# Nanobody variants against a bacterial thioredoxin

A leucine sits in a loop of this Bacillaceae thioredoxin, just ahead of the Cys-Gly-Thr-Cys motif, and all three binding loops (CDRs) of the starting nanobody touch it. The structures and binding changes described here all come from computation, and none has been measured.

Target sequence: MQQVTKEQLQQSNYFLYIYTPLCGTCNLAKSMLLKMEQMQKQELFLEMNASLHPEFMQTYQIESVPCLLIKKDGELVEKMYAFRDVANIYQHLIMHRPELFSFQ

Starting nanobody: ELQLVESGGGLVQAGGSLTVSCAASGFTLGSSSNGWSRQAPGKERELVAAITSDGNTLYADTVKGRFTISRDNAKNTLYLQMNSLKPEDTAMYYCAKYEKRGGSTILYWGQGTQVTVSG

Structure prediction before any mutation:
Amino acid sequence: MQQVTKEQLQQSNYFLYIYTPLCGTCNLAKSMLLKMEQMQKQELFLEMNASLHPEFMQTYQIESVPCLLIKKDGELVEKMYAFRDVANIYQHLIMHRPELFSFQ
Amino acid sequence: ELQLVESGGGLVQAGGSLTVSCAASGFTLGSSSNGWSRQAPGKERELVAAITSDGNTLYADTVKGRFTISRDNAKNTLYLQMNSLKPEDTAMYYCAKYEKRGGSTILYWGQGTQVTVSG
């Protein structure tokens, strides 16, 4: 999972995983996202260490970590704080970005 | 009401030492993980050091062996002892608190203290 760049944050579409190294539940959330990338055989997620981006956290009102941001067509369409399981996360992604998933 | 306030920054010569502090009010530092980050002018913010609630420490490779993070629970204060300072250590130094709330972590940041290393 690649650390996000300033250039990538300007793109119209991305999935951004926001974490800290000092967050135990963040490891579990990341493992679910990596499992989804393995199942889809594609890189889907960028990651950001929240400790290093206080202005981003404030601007987008990110309340806590772990958090998955979904940006579509230049707009922030979802902030996901609940990482229940891979199937639930998949449903949230396909709802916004059905074109990225090879079936259905 | 919840605040993190850094202090102890200043001008120091290369090879010198400095301790910066972060005083917490409105919450207890020892119940959570805490850390230091820094930002030099025109550069991105980088992690410097962190300490967990049970006292485990993490250091950036660029400061390993020169910097020491510690926490005084009685004073509710986080410290960064910086030794063998280099001009490259010149930056604004920020503390952070990582507060657990159920399955999530909430982050708090201070406003920073300037460290300038000359020579």

Residues are numbered sequentially along each chain, with no antibody scheme, which makes that leucine target Leu22. Every mutation is in the binder, and each trial starts from the template, the best design so far.

Trial 1. The mutations p.Ser104Leu and p.Thr105Ser change CDR3. Ser104 grazes target Thr25, Ser64, Val65 and Pro66, while Thr105 rests against target Cys23 and Val65, sharing a backbone hydrogen bond with the latter. Against the template, the pair likely loses on binding. No reliable bound structure emerges, and neither mutation can be blamed alone.

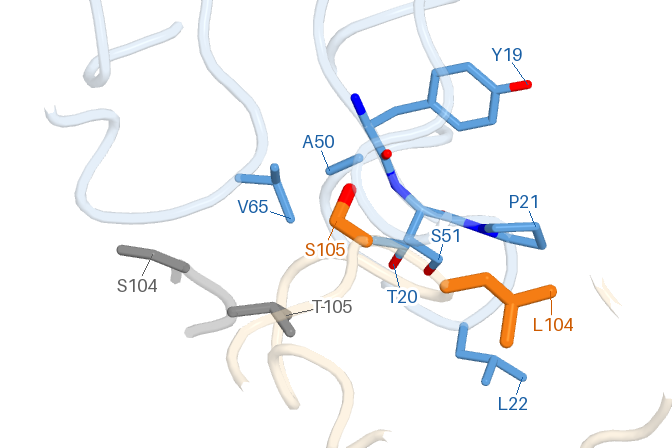
The p.Ser104Leu and p.Thr105Ser variant is laid onto the template's pose near target Thr20 and Val65, with old side chains gray, new ones orange and target residues blue. These views use one predicted model apiece and draw its polar contacts as dashes; only those that persist from model to model count as bonds in the text.

Trial 2. Here p.Ser33Gly removes a CDR1 side chain that touches target Leu22, and p.Ser104Thr adds a methyl group to the lightly engaged CDR3 serine. The predicted binding outcome, compared with the template, is a loss. The variant cannot be placed with confidence, so the cause stays open.

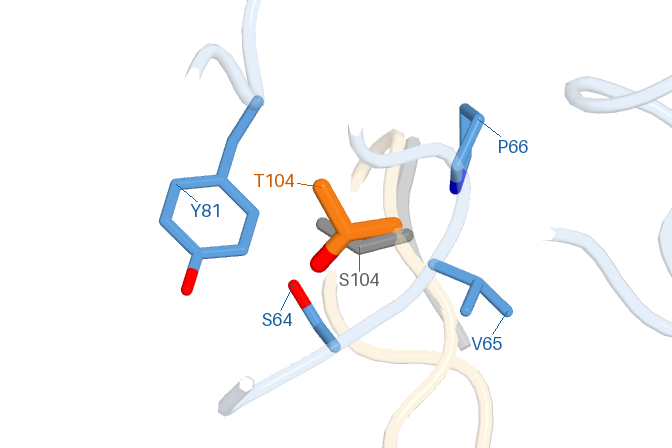
The p.Ser104Thr site appears with target Ser64, Val65, Pro66 and Tyr81.

Trial 3. In CDR3, p.Tyr98Ile replaces a ring that lies against target Thr20, Leu22 and Ser51 and hydrogen-bonds to that serine. Bearing this mutation, the binder is expected to bind less strongly. Its new contacts are uncertain, but isoleucine lacks both the reach and the hydroxyl that probably suit tyrosine to this partly polar patch.

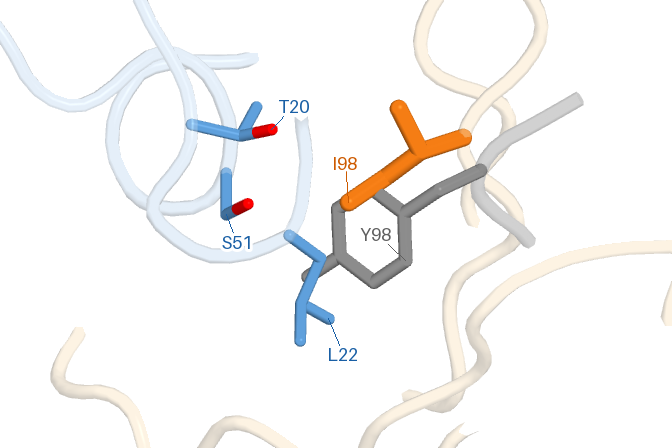
The p.Tyr98Ile variant is overlaid on the template's pose beside target Thr20, Leu22 and Ser51.

Trial 4. With p.Ser104Gly, the residue skimming target Thr25, Ser64, Val65 and Pro66 loses its side chain. In the prediction, this variant seems to bind more strongly than the template, which it now replaces. Glycine still brushes Thr25, Val65 and Pro66 and adds no contact, so its backbone freedom may help this version of the loop settle.

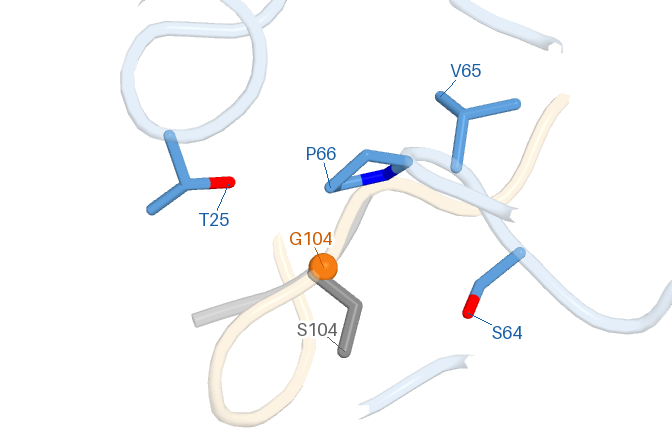
Target Thr25, Ser64, Val65 and Pro66 are drawn around p.Ser104Gly.

Trial 5. The mutations p.Ala50Phe and p.Thr105Met enlarge two residues. Binder Ala50, in CDR2, touches target Leu22, and Thr105 meets target Cys23 and the backbone of Val65. Against the template, the pair likely loses heavily on binding. There is no dependable pose, though crowding at either site is plausible.

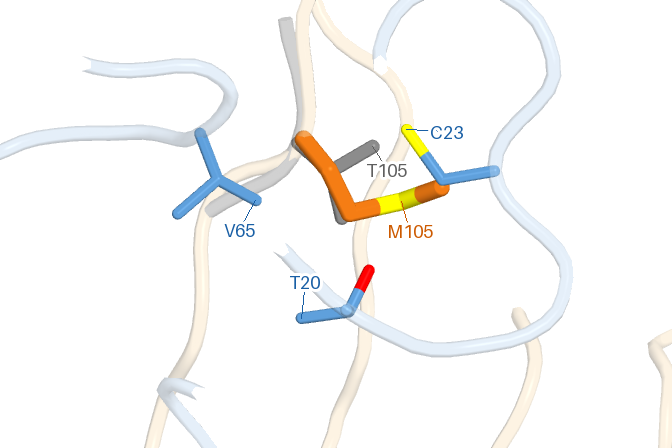
The p.Thr105Met site is shown with target Thr20, Cys23 and Val65.

Trial 6. On its own, p.Thr105Lys puts a long, charged chain where threonine meets target Cys23 and Val65. The computed binding outcome, relative to the template, is a large loss. The pose is unresolved, but lysine may be hard to accommodate where the two backbones run so close.

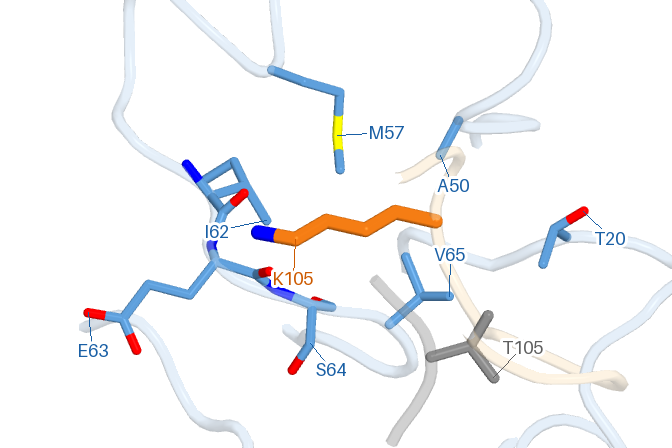
The p.Thr105Lys variant is laid onto the template's pose near target Met57, Glu63 and Val65.

Trial 7. Next, p.Thr105Phe offers the same target Cys23 and Val65 patch an uncharged ring. With this mutation, the binder is predicted to bind far less strongly, and it finds no convincing pose. Taken with lysine, this suggests a problem of size or shape more than charge.

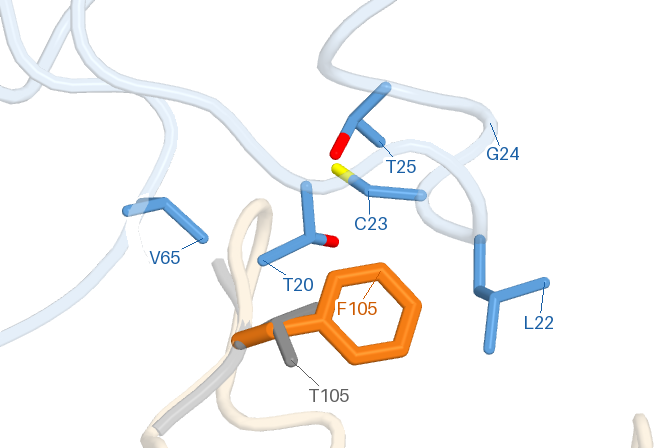
Target Cys23, Thr25 and Val65 appear around p.Thr105Phe.

Trial 8. In CDR2, p.Ala50Lys replaces the methyl group touching target Leu22. The modelled variant seems to bind much less strongly than the template. Its placement is uncertain, but a long, charged chain probably fits poorly against the nonpolar leucine.

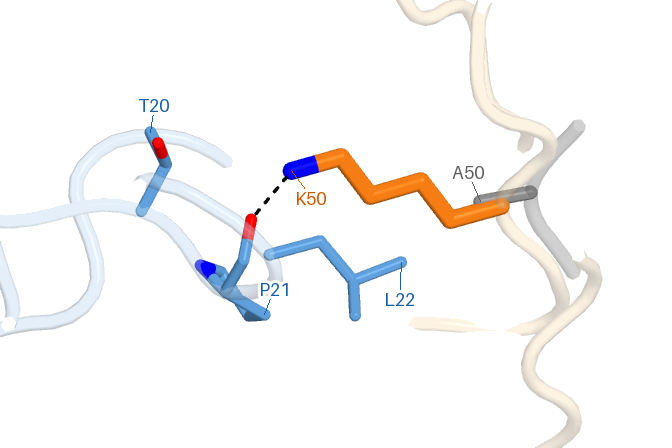
The binder's p.Ala50Lys is drawn with target Thr20, Pro21 and Leu22.

Trial 9. This trial combines p.Ser33Asn, beside target Leu22, with p.Leu107Arg, at a CDR3 leucine nestled against target Ala50, Ser51 and Val65. Against the template, the combination likely loses badly on binding. No trustworthy complex results. Burying arginine's charge could be costly, although the trial does not separate the two mutations.

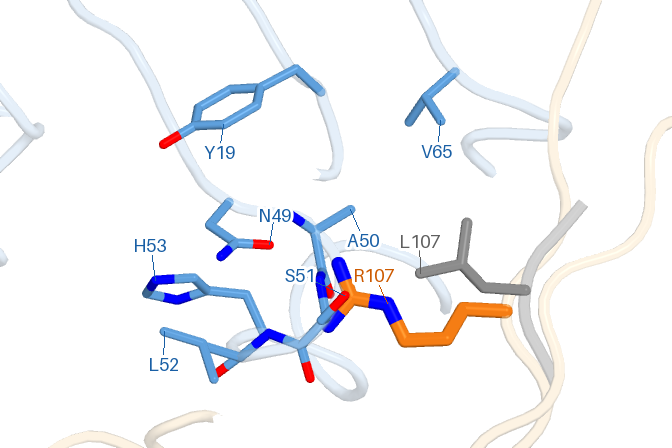
The p.Leu107Arg site is overlaid on the template's pose near target Ala50, Ser51 and Val65.

Trial 10. Now p.Ser33Asn accompanies p.Gly103Tyr in CDR3. Ser33 touches target Leu22, and the Gly103 backbone hydrogen-bonds to target Thr25. The predicted binding outcome against the template is a gain, and both mutations carry forward. Asn33 hydrogen-bonds to the Leu22 backbone, while Tyr103 keeps the Thr25 bond and lays its ring against target Thr25 and Pro66. Either addition could explain the gain, which comes even though binder Tyr98 loses its Leu22 contact and Ser51 hydrogen bond, and binder Thr105 its Cys23 contact.

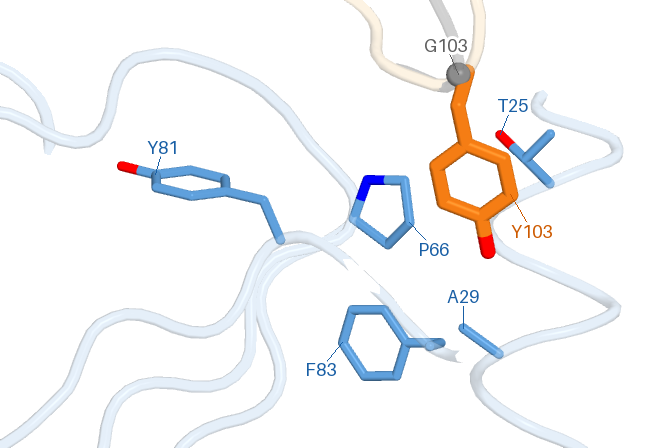
The p.Gly103Tyr site appears with target Thr25, Ala29, Pro66, Tyr81 and Phe83.

Trial 11. The mutation p.Gly104Ser restores serine where glycine lightly touches target Ser64 and Val65. Bearing it, the binder is expected to bind with about the same strength, so the template keeps glycine. Serine hydrogen-bonds to Ser64 with no evident net benefit. Glycine's earlier advantage may depend on the surrounding residues.

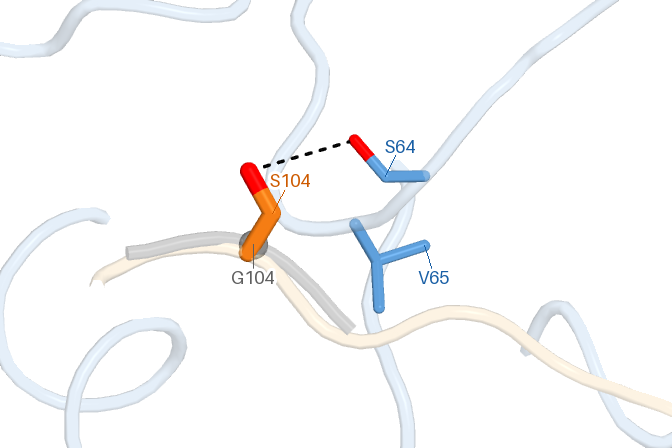
Target Ser64 and Val65 are shown beside p.Gly104Ser.

Trial 12. Together, p.Gly104Leu and p.Thr105Ser alter the glycine near target Ser64 and the threonine that leans on target Val65 and pairs with its backbone. The variant appears, by computation, to bind far less strongly than the template. No pose is secure. As in trial 1, leucine's bulk or threonine's missing methyl could be responsible.

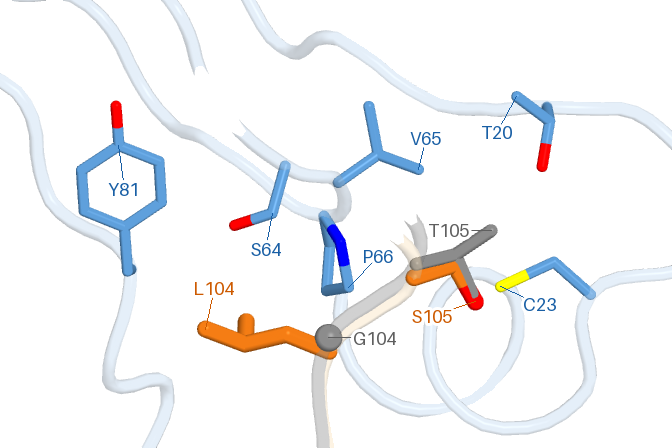
The p.Gly104Leu and p.Thr105Ser sites are drawn with target Cys23, Ser64, Val65 and Pro66.

Trial 13. With p.Thr105Trp, the largest side chain replaces the threonine held against target Val65. Against the template, it likely loses on binding by a wide margin. Yet tryptophan keeps the Val65 interactions, touches target Cys23 and hydrogen-bonds to target Thr25, while binder Tyr98 regains its Ser51 bond. These contacts do not explain the loss, though fitting the ring may strain the loop.

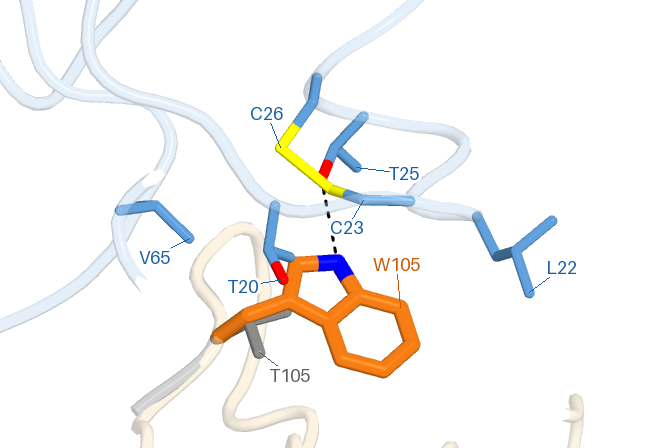
Target Cys23, Thr25 and Val65 are shown around p.Thr105Trp.

Trial 14. In CDR1, p.Leu29Ser changes a residue with no lasting target contact. The computed binding outcome, set against the template, is a gain, and the mutation is kept. Serine makes no steady contact either, so any benefit is presumably indirect, perhaps through loop shape.

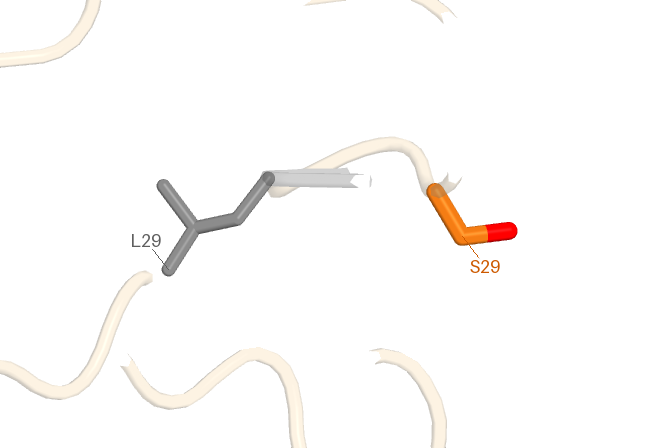
The p.Leu29Ser site is shown with the old binder laid onto the new pose and no target residue close enough to draw.

Trial 15. The mutations p.Asn33Leu and p.Thr105Pro replace residues that hydrogen-bond to the target backbone at Leu22 and Val65, respectively. Carrying both, the binder is predicted to bind far less strongly. The pose is unclear, but either bond could suffer, since leucine has no polar side chain and proline no backbone NH.

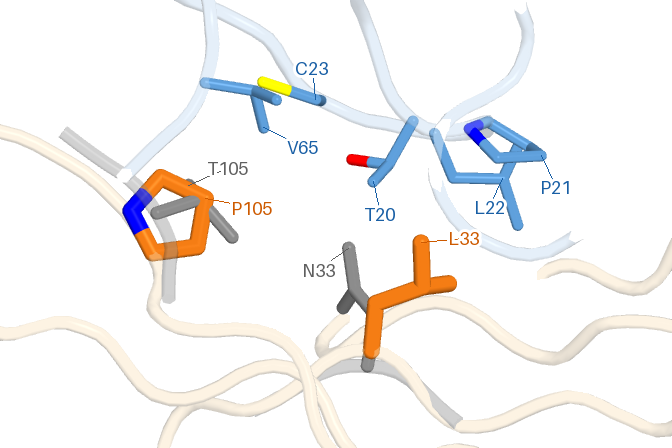
The p.Asn33Leu and p.Thr105Pro variant is overlaid on the template's pose near target Leu22, Cys23 and Val65.

Trial 16. In CDR1, p.Ser32Asp adds negative charge at a position without stable target contact. The modelled variant seems to bind more strongly than the template and takes its place. Aspartate also finds no regular partner on the target, leaving the gain unexplained by contacts.

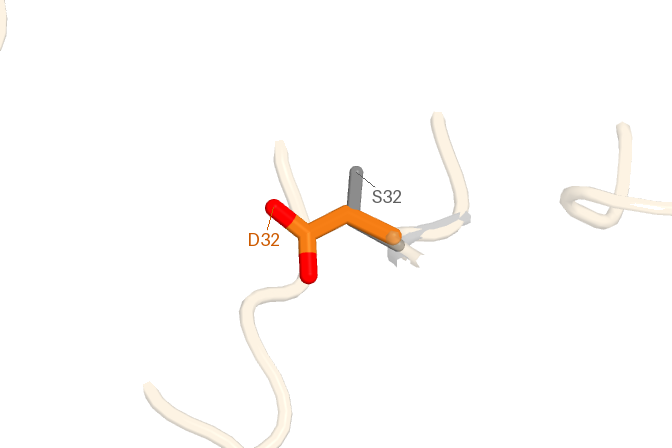
The p.Ser32Asp site appears with no target residue near enough to draw.

Trial 17. In CDR2, p.Ile51Phe enlarges a residue that only grazes target Leu22. Against the template, it likely loses heavily on binding. Phenylalanine remains at the fringe of Leu22, while binder Tyr98 and Thr105 regain contact with target Leu22 and Cys23, respectively. The contacts do not account for the loss, which might arise from disturbed packing within the nanobody.

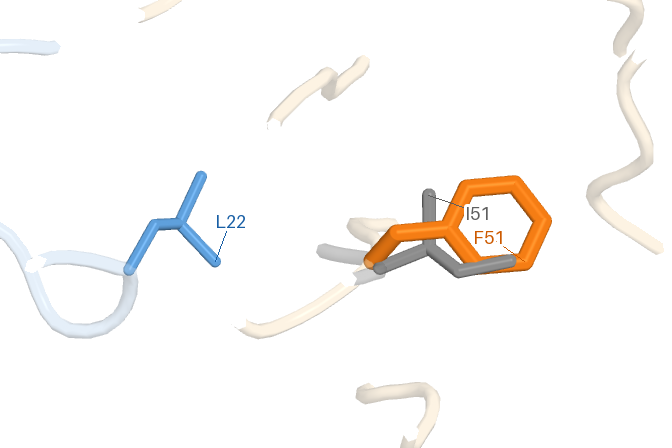
Target Leu22 is drawn beside p.Ile51Phe.

The best design is the trial 16 variant, carrying p.Leu29Ser, p.Ser32Asp, p.Ser33Asn, p.Gly103Tyr and p.Ser104Gly. Its predicted binding is far better than the starting nanobody's, and its interface is modelled with moderate confidence.

Final sequence: ELQLVESGGGLVQAGGSLTVSCAASGFTSGSDNNGWSRQAPGKERELVAAITSDGNTLYADTVKGRFTISRDNAKNTLYLQMNSLKPEDTAMYYCAKYEKRGYGTILYWGQGTQVTVSG

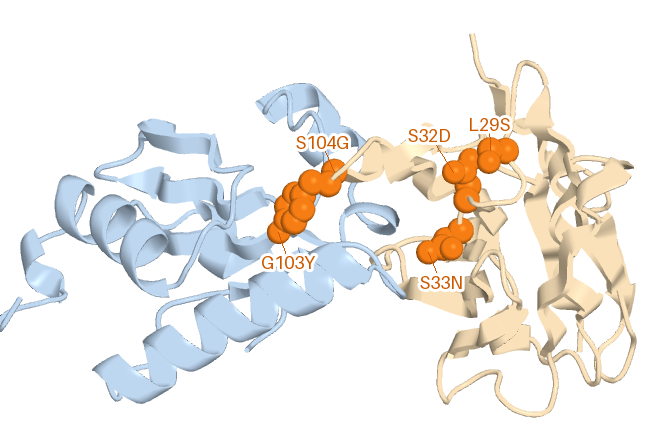
The whole final complex shows the target in pale blue and the binder in pale orange, with side chains that differ from the start as orange spheres.

The predictions favor a binder that surrounds target Leu22 with uncharged side chains, here Ala50, Thr52 and Leu58, and offers its backbone a polar partner such as Asn33. In CDR3, they favor Tyr98 against target Thr20 and Ser51, a compact Thr105 paired with target Val65, and nonpolar Leu107 nearby. Tyr103 covers target Thr25 and Pro66, although its benefit is seen only together with Asn33. Framework residues Glu44, Arg45, Leu47 and Trp109 extend the interface, but no trial tests them.

The predictions also prefer glycine or serine at binder position 104 and, away from the interface, polar Ser29 and Asp32. They argue against lysine at binder position 50, phenylalanine at 51, isoleucine at 98 and, most consistently, long or bulky side chains at 105, even one that adds contacts.